# A minibinder for molybdopterin-guanine dinucleotide biosynthesis protein B

The target was molybdopterin-guanine dinucleotide biosynthesis protein B from Nitrospirota.

Target sequence: MSVPILSFVGRSNSGKTTLIERVIPELVRAGYKVATVKHAGHGFDLDTEGKDSWRHKQAGASSVVIISKSSLAMFADVSDHMNVEDVRERYLDASYDLILAEGWRSEGYPKIVVVRDQIGEVPVSQDGLLAVVSNKPVETSVPLLDPDDVAGVAALIIRHFPKSQRDDA

Starting binder: SNRAELFLIPARRPSPSGKGMEDVYRVILNLYSGDDAFQITADFKDRDEAVAEFERLEKPPYQ

Predicted structure:
């Protein structure tokens, strides 16, 4: 049983990341355990604390763990090539109620499209489209939401991805 | 080369009220495979829950 993934689609300046960050606390308040996934074509910045551990790893250590007062870090080699489905299967634990993803548009997941200053029709496939979030009126057959209506976006998500309630006996 | 980077850090995120920020513990897993990179992120209010998630992610089959 795979944890449901909801993709957020939009250009880098559409406000997509900010919307995700604002929606998560609403979902958590509704009892969801949520993670996000971002897919990119190059690496992510390493914080300063991880820098020295990377240097030790480059010197031949196979795994390095740093413990500080406020932070933990681990660096490891990965022997297997991983594709998107491997990431989902190995790391997106079924204990999560919902995964919010950026950059997974081509993977065929349900999606919310976020646009800014769009005119006319939204240039995306209608397959799996649950809503459009836009600062301007756009032509669409799915619900149209304002980017500042964070509660409305969260409510739409909850309706489409009901939590299993964890109906404990 | 293929590698993983796993972090647990204190962080802040927007409050659901839309006013101000709230403190969280953020677990971040970066996975690099060929030219692709994936970043998995989860936030926790409780540090013990963040540590538990860090420890879960520390164990996957990296070998």
């Amino acid at each position: 049983m795979s944890v449901p993934i909801l993709s957020f689609v939009g250009r880098s300046n559409s406000g997509k990341t900010t919307l995700i960050e604002r929606v998560i606390p609403e979902l958590v308040r509704a009892g969801y355990k949520v993670a996000t996934v971002k897919h990119a074509g190059h690496g992510f910045d390493l914080d300063t604390e991880g820098k020295d551990s990377w240097r030790h790893k480059q010197a031949g250590a196979s795994s390095v763990v740093i413990i500080s007062k406020s932070s933990l870090a681990m660096f490891a080699d990965v022997s297997d090539h991983m594709n998107v489905e491997d990431v989902r299967e190995r790391y997106l634990d079924a204990s999560y109620d919902l995964i919010l993803a950026e950059g997974w548009r081509s993977e065929g997941y349900p999606k919310i499209v976020v646009v800014r200053d769009q005119i006319g029709e939204v240039p995306v496939s209608q397959d799996g489209l649950l809503a459009v979030v836009s600062n301007k009126p756009v032509e669409t057959s799915v619900p149209l939401l304002d980017p500042d209506d964070v509660a409305g976006v969260a409510a739409l998500i909850i309706r489409h991805f009901p939590k299993s309630q964890r109906d404990d006996a | 080369s293929n590698r993983a980077e796993l972090f647990l850090i204190p962080a802040r995120r927007p409050s659901p009220s839309g006013k101000g920020m709230e403190d969280v513990y953020r677990v971040i897993l970066n996975l690099y495979s060929g030219d692709d990179a994936f970043q998995i992120t989860a936030d926790f209010k409780d540090r013990d829950e963040a540590v538990a998630e860090f420890e879960r992610l520390e164990k996957p089959p990296y070998q």

Every structure and every judgment about binding here came from prediction rather than measurement.

## The strands and the helix beside target D93

The first variant was I9H+F38Q. Binder I9, in the first strand, had only grazed target S70 and S71, whereas F38, in the third, had rested against target H39, V84 and V87. The pair was predicted to impair binding, and the starting design remained the running best. The variant could not be placed reliably on the target. A polar amide probably suited the valines less well than a phenyl ring, although I9H may have contributed.

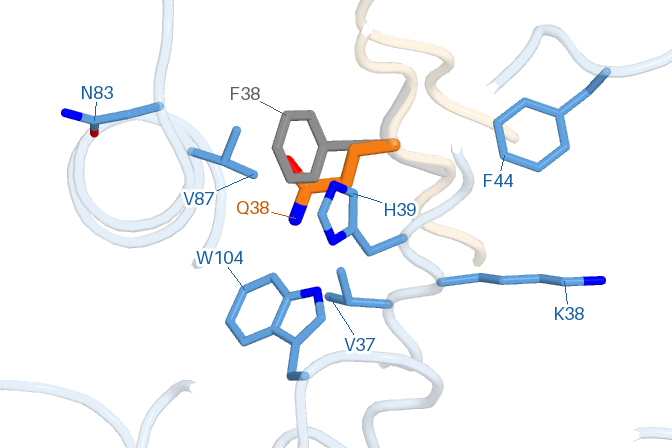
F38Q laid onto the earlier pose near target H39, N83 and V87, with the old side chain gray, the new one orange and target residues blue. Here and below, any dashes link polar atoms that lie close in one sampled model; the discussion ignores those that don't recur across predictions.

In R12K+R56K, lysines replaced a first-strand arginine with no lasting target contact and a helix arginine that bonded to target D93 and the backbone of Y91. The calculation showed no clear preference, and neither mutation was kept. Binder K56 retained the D93 salt bridge but lost the backbone hydrogen bond and lay near the like charge of target K33, apparently at little cost.

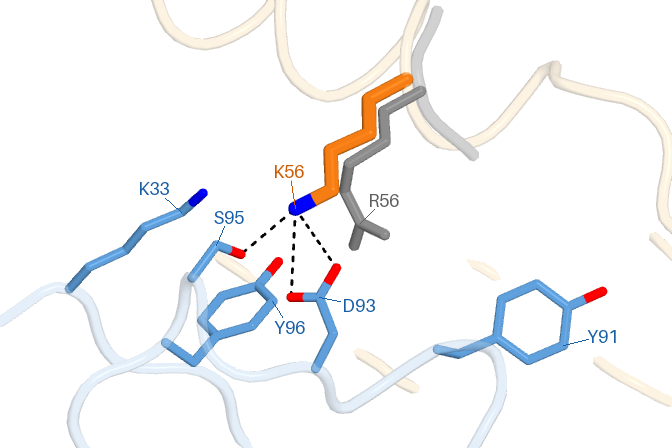
R56K beside target K33, Y91 and D93.

N30H+R56Y changed the same helix arginine along with a second-strand asparagine that touched target F44. Affinity was expected to stay about level, so the running best stood. Binder H30 still met target F44, and Y56 lay against target D93 without a salt bridge, suggesting that this charge pair was dispensable.

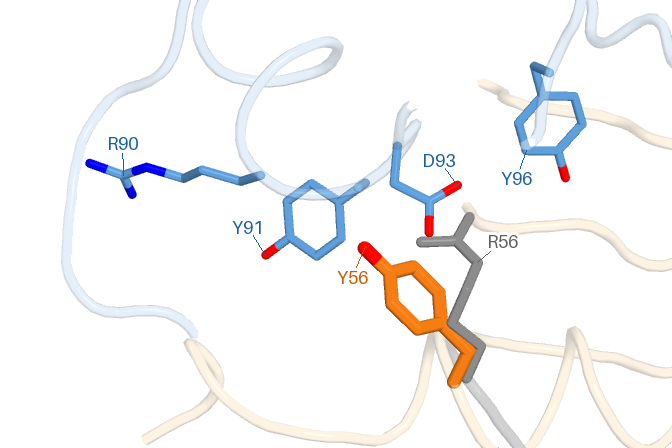
R56Y among target R90, Y91, D93 and Y96.

## The target loop at H81 and M82

S33N altered a second-strand serine that had hydrogen-bonded to target H81 and the backbone of M82. The mutation was computed to be roughly neutral and was not retained. The asparagine only brushed those residues, while binder F38 gained contact with target N83 and binder I40 lost target V37. The serine's bonds seemed to add little net stability, perhaps because water could replace them.

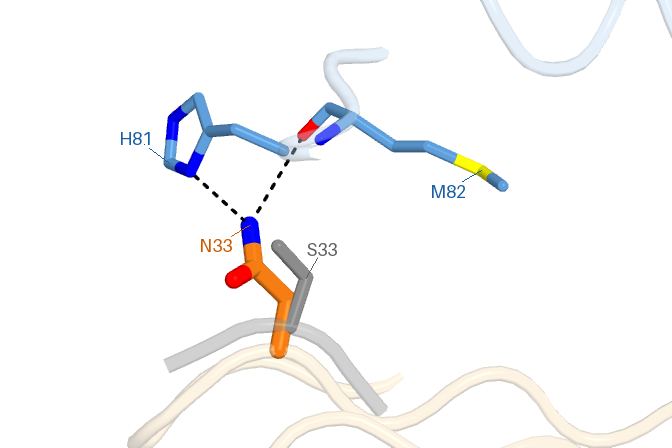
S33N next to target H81 and M82.

S33Q+R56K replaced that serine and the arginine paired with target D93. Predicted binding hardly moved, leaving the starting design in place. Binder Q33 preserved the packing and backbone bond with target M82. Binder K56 kept the salt bridge and bonded to target S95, again close to target K33. Both sites appeared to accept alternative polar side chains.

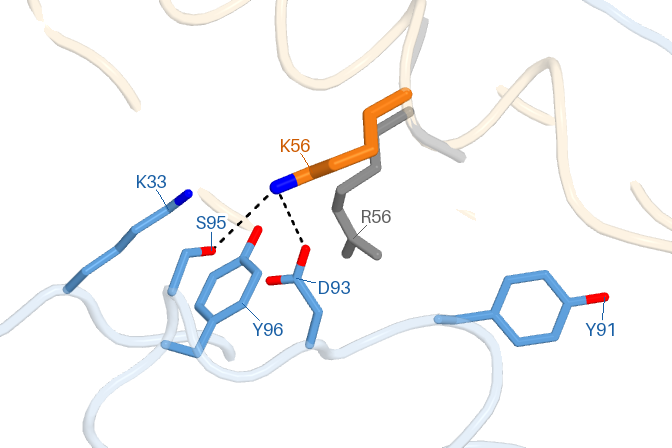
R56K with target K33, D93 and S95.

## Along the first strand

L8F+R13W introduced two aromatic residues. Binder L8 had packed against target L72 and paired with its backbone, while R13 had scarcely reached target V28. This variant was expected to enhance affinity greatly and became the running best. Binder F8 maintained the leucine's contacts, and W13 settled against target P25 and V28. Salt bridges also appeared from binder E22 to target R29 and from binder E53 to target K33. The broad indole plausibly covered a nonpolar patch on the target helix, but its contribution could not be separated from that of F8.

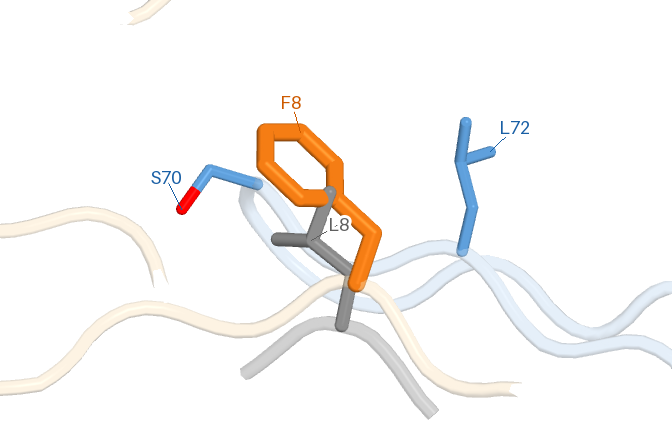
L8F alongside target S70 and L72.

On this new background came E5M+F7K. Binder E5 had contacted target F75, and F7 had spanned target L46, A73 and F75. The calculation neither favored nor disfavored the pair, which was dropped. Binder M5 had no persistent partner, and K7 merely skimmed target D47. New contacts from binder W13, N30 and D35 to target R29, L46 and H42, respectively, may have offset the lost packing.

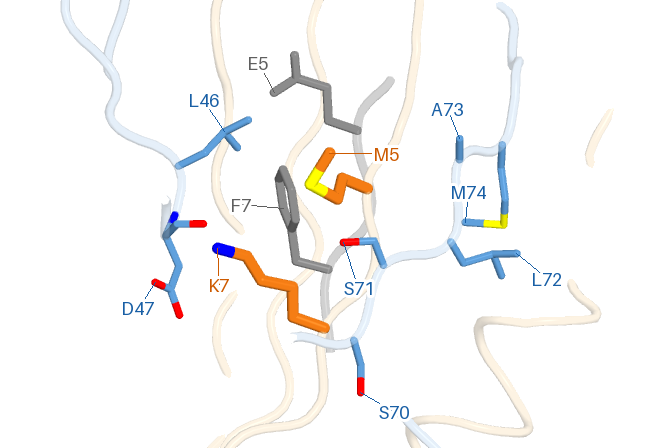
E5M+F7K near target L46, D47, A73 and M74.

## The third strand and its surroundings

Q39D+F54H altered the third strand and the helix. Binder Q39 had paired with the backbone of target K38 and leaned on target F44, while binder F54 had touched target L72. The combination was computed to be strongly unfavorable and was discarded. No dependable bound arrangement emerged. Aspartate is a poor strand former and histidine is more polar than phenylalanine, so either mutation could have been responsible.

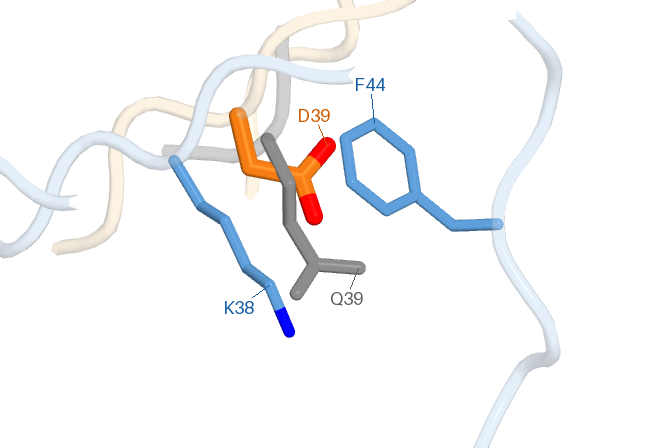
Q39D superimposed on the earlier pose beside target K38 and F44.

In D36L+F38N, the original aspartate had hydrogen-bonded to target H39, and the phenylalanine had nestled among target H39, M82, N83, V84, V87 and W104. The calculation heavily disfavored this variant, and the running best was unchanged. Its position on the target was uncertain. As with F38Q, a polar amide may have failed to fill a largely hydrophobic site, though the leucine also removed a hydrogen-bonding group.

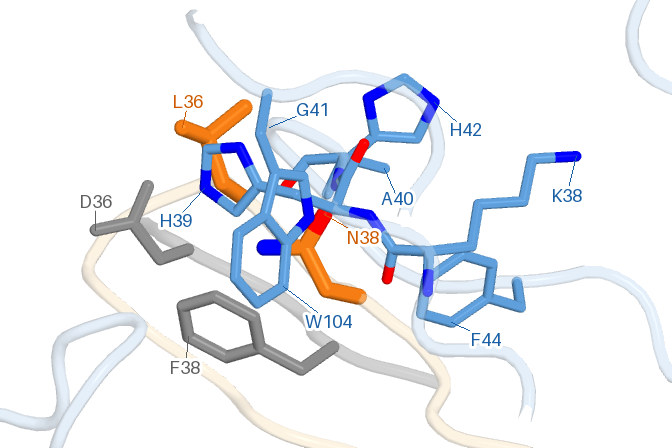
D36L+F38N laid onto the earlier pose near target H39, H42 and W104.

N2Y+A42G combined a mutation near the amino terminus with one in the third strand. Binder N2 had bonded to target V78 and D80, and A42 had touched target Y96. Together they were expected to reduce affinity, and neither was carried forward. Binder Y2 kept the backbone pairing with target V78, packed against target D80 and M82 and bonded to target Y91, but G42 made only glancing contacts. Binder I40 also lost target V87, and binder E53 its salt bridge. Glycine's flexibility and missing methyl group may have outweighed the tyrosine's added contacts.

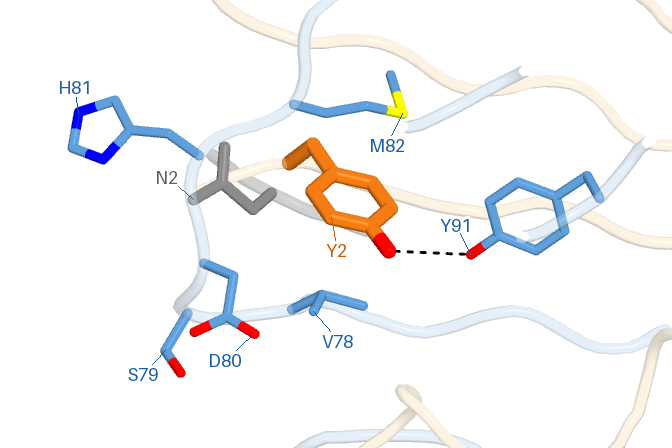
N2Y beside target V78, D80, M82 and Y91.

The single mutation I40K replaced a third-strand isoleucine lodged against target V37, V87 and L92. It was predicted to impair binding severely, so isoleucine stayed. The model gave no trustworthy complex, and the likeliest explanation was the cost of burying a charge among aliphatic side chains.

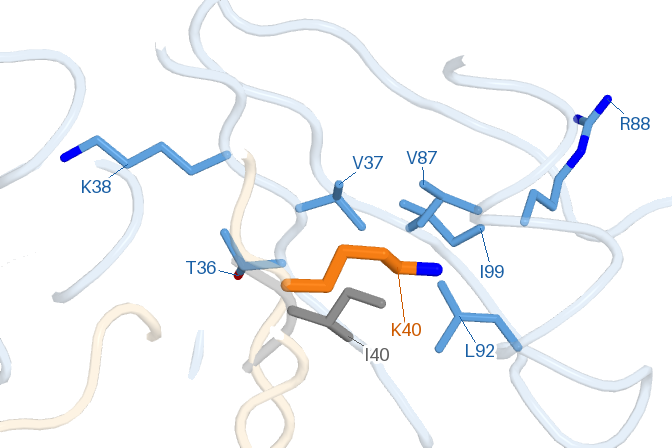
I40K overlaid on the earlier pose among target V37, V87 and L92.

## Around target L72, M74 and Y91

F54Y added a hydroxyl to the helix ring that rested on target L72. This mutation was computed to be favorable and joined the running best. Binder Y54 still contacted target L72, while elsewhere binder E5 and F7 gained packing against target K51, with E5 also forming a salt bridge. The hydroxyl had no evident target partner, so local contacts did not explain the gain; a small shift in the interface was one possibility.

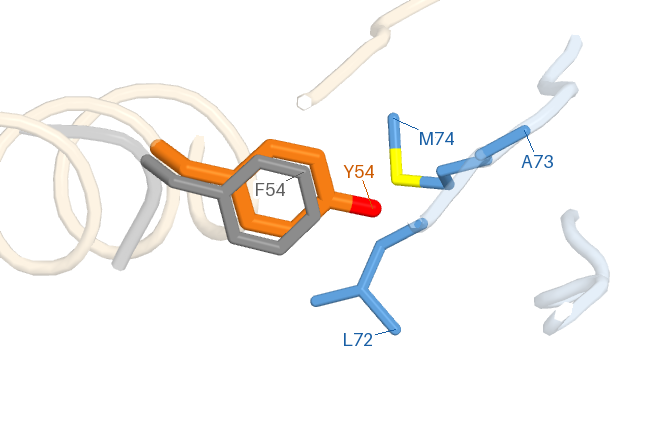
F54Y next to target L72, A73 and M74.

F8L+E53S restored leucine where phenylalanine had met target S70 and L72, and shortened a helix glutamate that engaged target K33 and Y96. A large loss of affinity was predicted, and the variant was set aside. Binder L8 held no stable contact, and S53 hardly reached target Y96. The links from binder N2 to target V78 and from binder E5 to target K51 also disappeared. Loosening of both the first strand and the helix could have accounted for the decline.

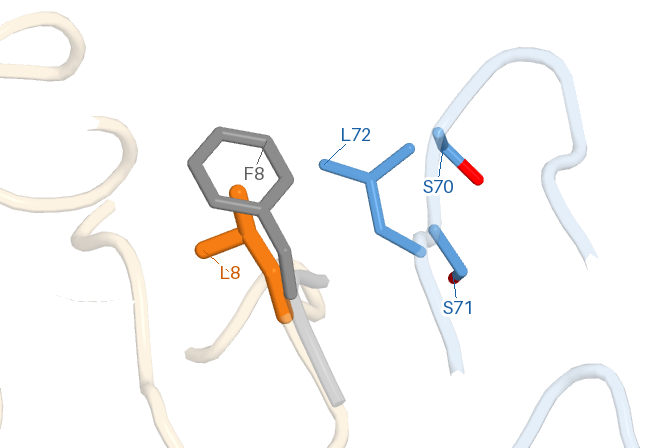
F8L near target S70, S71 and L72.

P60V changed a proline in the binder's tail that had lightly touched target Y91. Its computed effect was negligible, and it was not adopted. Binder V60 and Y62 both packed against target Y91, and Y62 paired with the backbone of target S79, while binder E5 lost packing on target K51. Extra contacts from a possibly mobile tail seemed to be worth little.

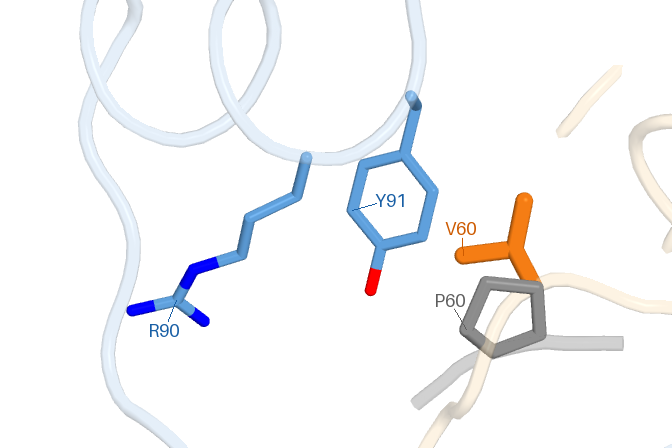
P60V beside target R90 and Y91.

E5Q+L6V altered neighbors in the first strand. Binder E5 had touched target F75 and formed a salt bridge with target K51, although it lay near target D45; binder L6 had both packed and backbone-paired with target M74. The calculation disfavored the combination, so the running best held. Binder Q5 only brushed target L46 and M74, V6 kept the packing without the backbone bond, and F7 lost target K51 and W54. Removing the charge or shortening the leucine may have unsettled the strand.

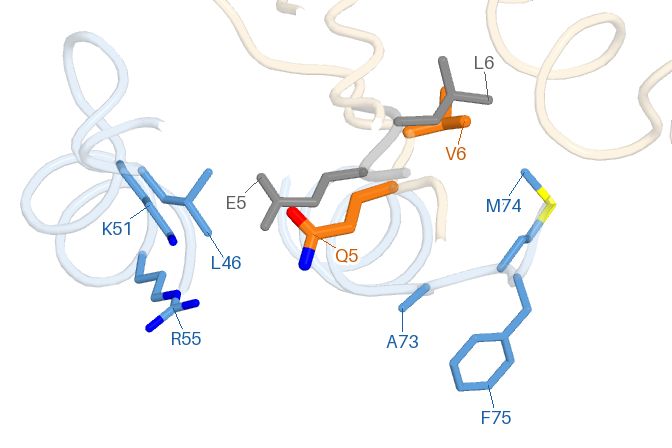
E5Q+L6V among target L46, K51, M74 and F75.

F8L+A42S again replaced the ring beside target S70 and L72, this time along with the alanine that touched target A35 and Y96. The pair was expected to reduce affinity and was not kept. Binder S42 hydrogen-bonded to target Y96, but L8 again lacked a lasting contact, and binder N2, F7 and Y32 lost interactions with target V78, F75 and D45, respectively. Both reversions suggested that phenylalanine helped seat the strand in this background, although neither isolated it and leucine had paired with target L72 in the starting design.

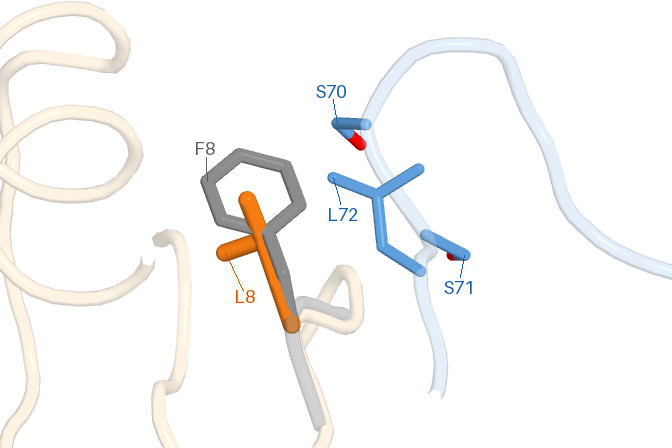
F8L, from F8L+A42S, with target S70, S71 and L72.

## The interface as a whole

The best design overall carried L8F+R13W+F54Y. It had a confidently modelled interface and was predicted to bind far better than the starting design.

Final binder: SNRAELFFIPARWPSPSGKGMEDVYRVILNLYSGDDAFQITADFKDRDEAVAEYERLEKPPYQ

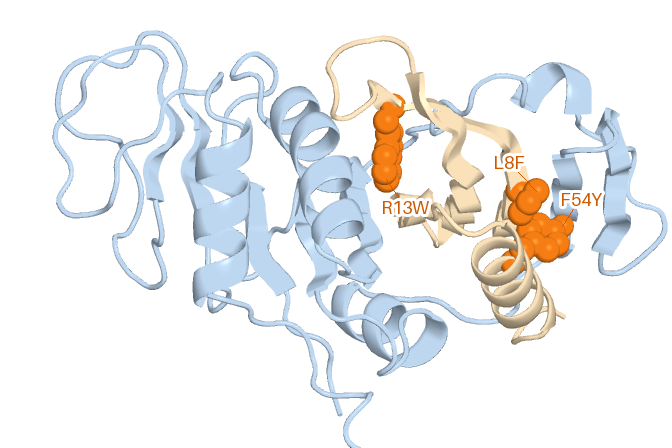
The whole final complex, with the target pale blue, the binder pale orange and the side chains of L8F+R13W+F54Y as orange spheres.

The predictions favored a binder whose first and third strands paired with the target backbone along L72 to A76 and T36 to A40, supported by nonpolar side chains. The clearest single-position evidence supported isoleucine over lysine at binder position 40 and tyrosine over phenylalanine at 54. Paired mutations pointed, less certainly, to aromatic rings at 8, 13 and 38, leucine at 6, alanine at 42 and glutamate at 53.

Binder positions 12, 30, 33, 56 and 60 tolerated the replacements tried, and added contacts alone did not ensure a predicted gain. The calculations argued against a charge facing target V37, V87 and L92, and against combinations that put a polar amide at binder position 38, joined aspartate at 39 with histidine at 54, or loosened the first strand's backbone pairing.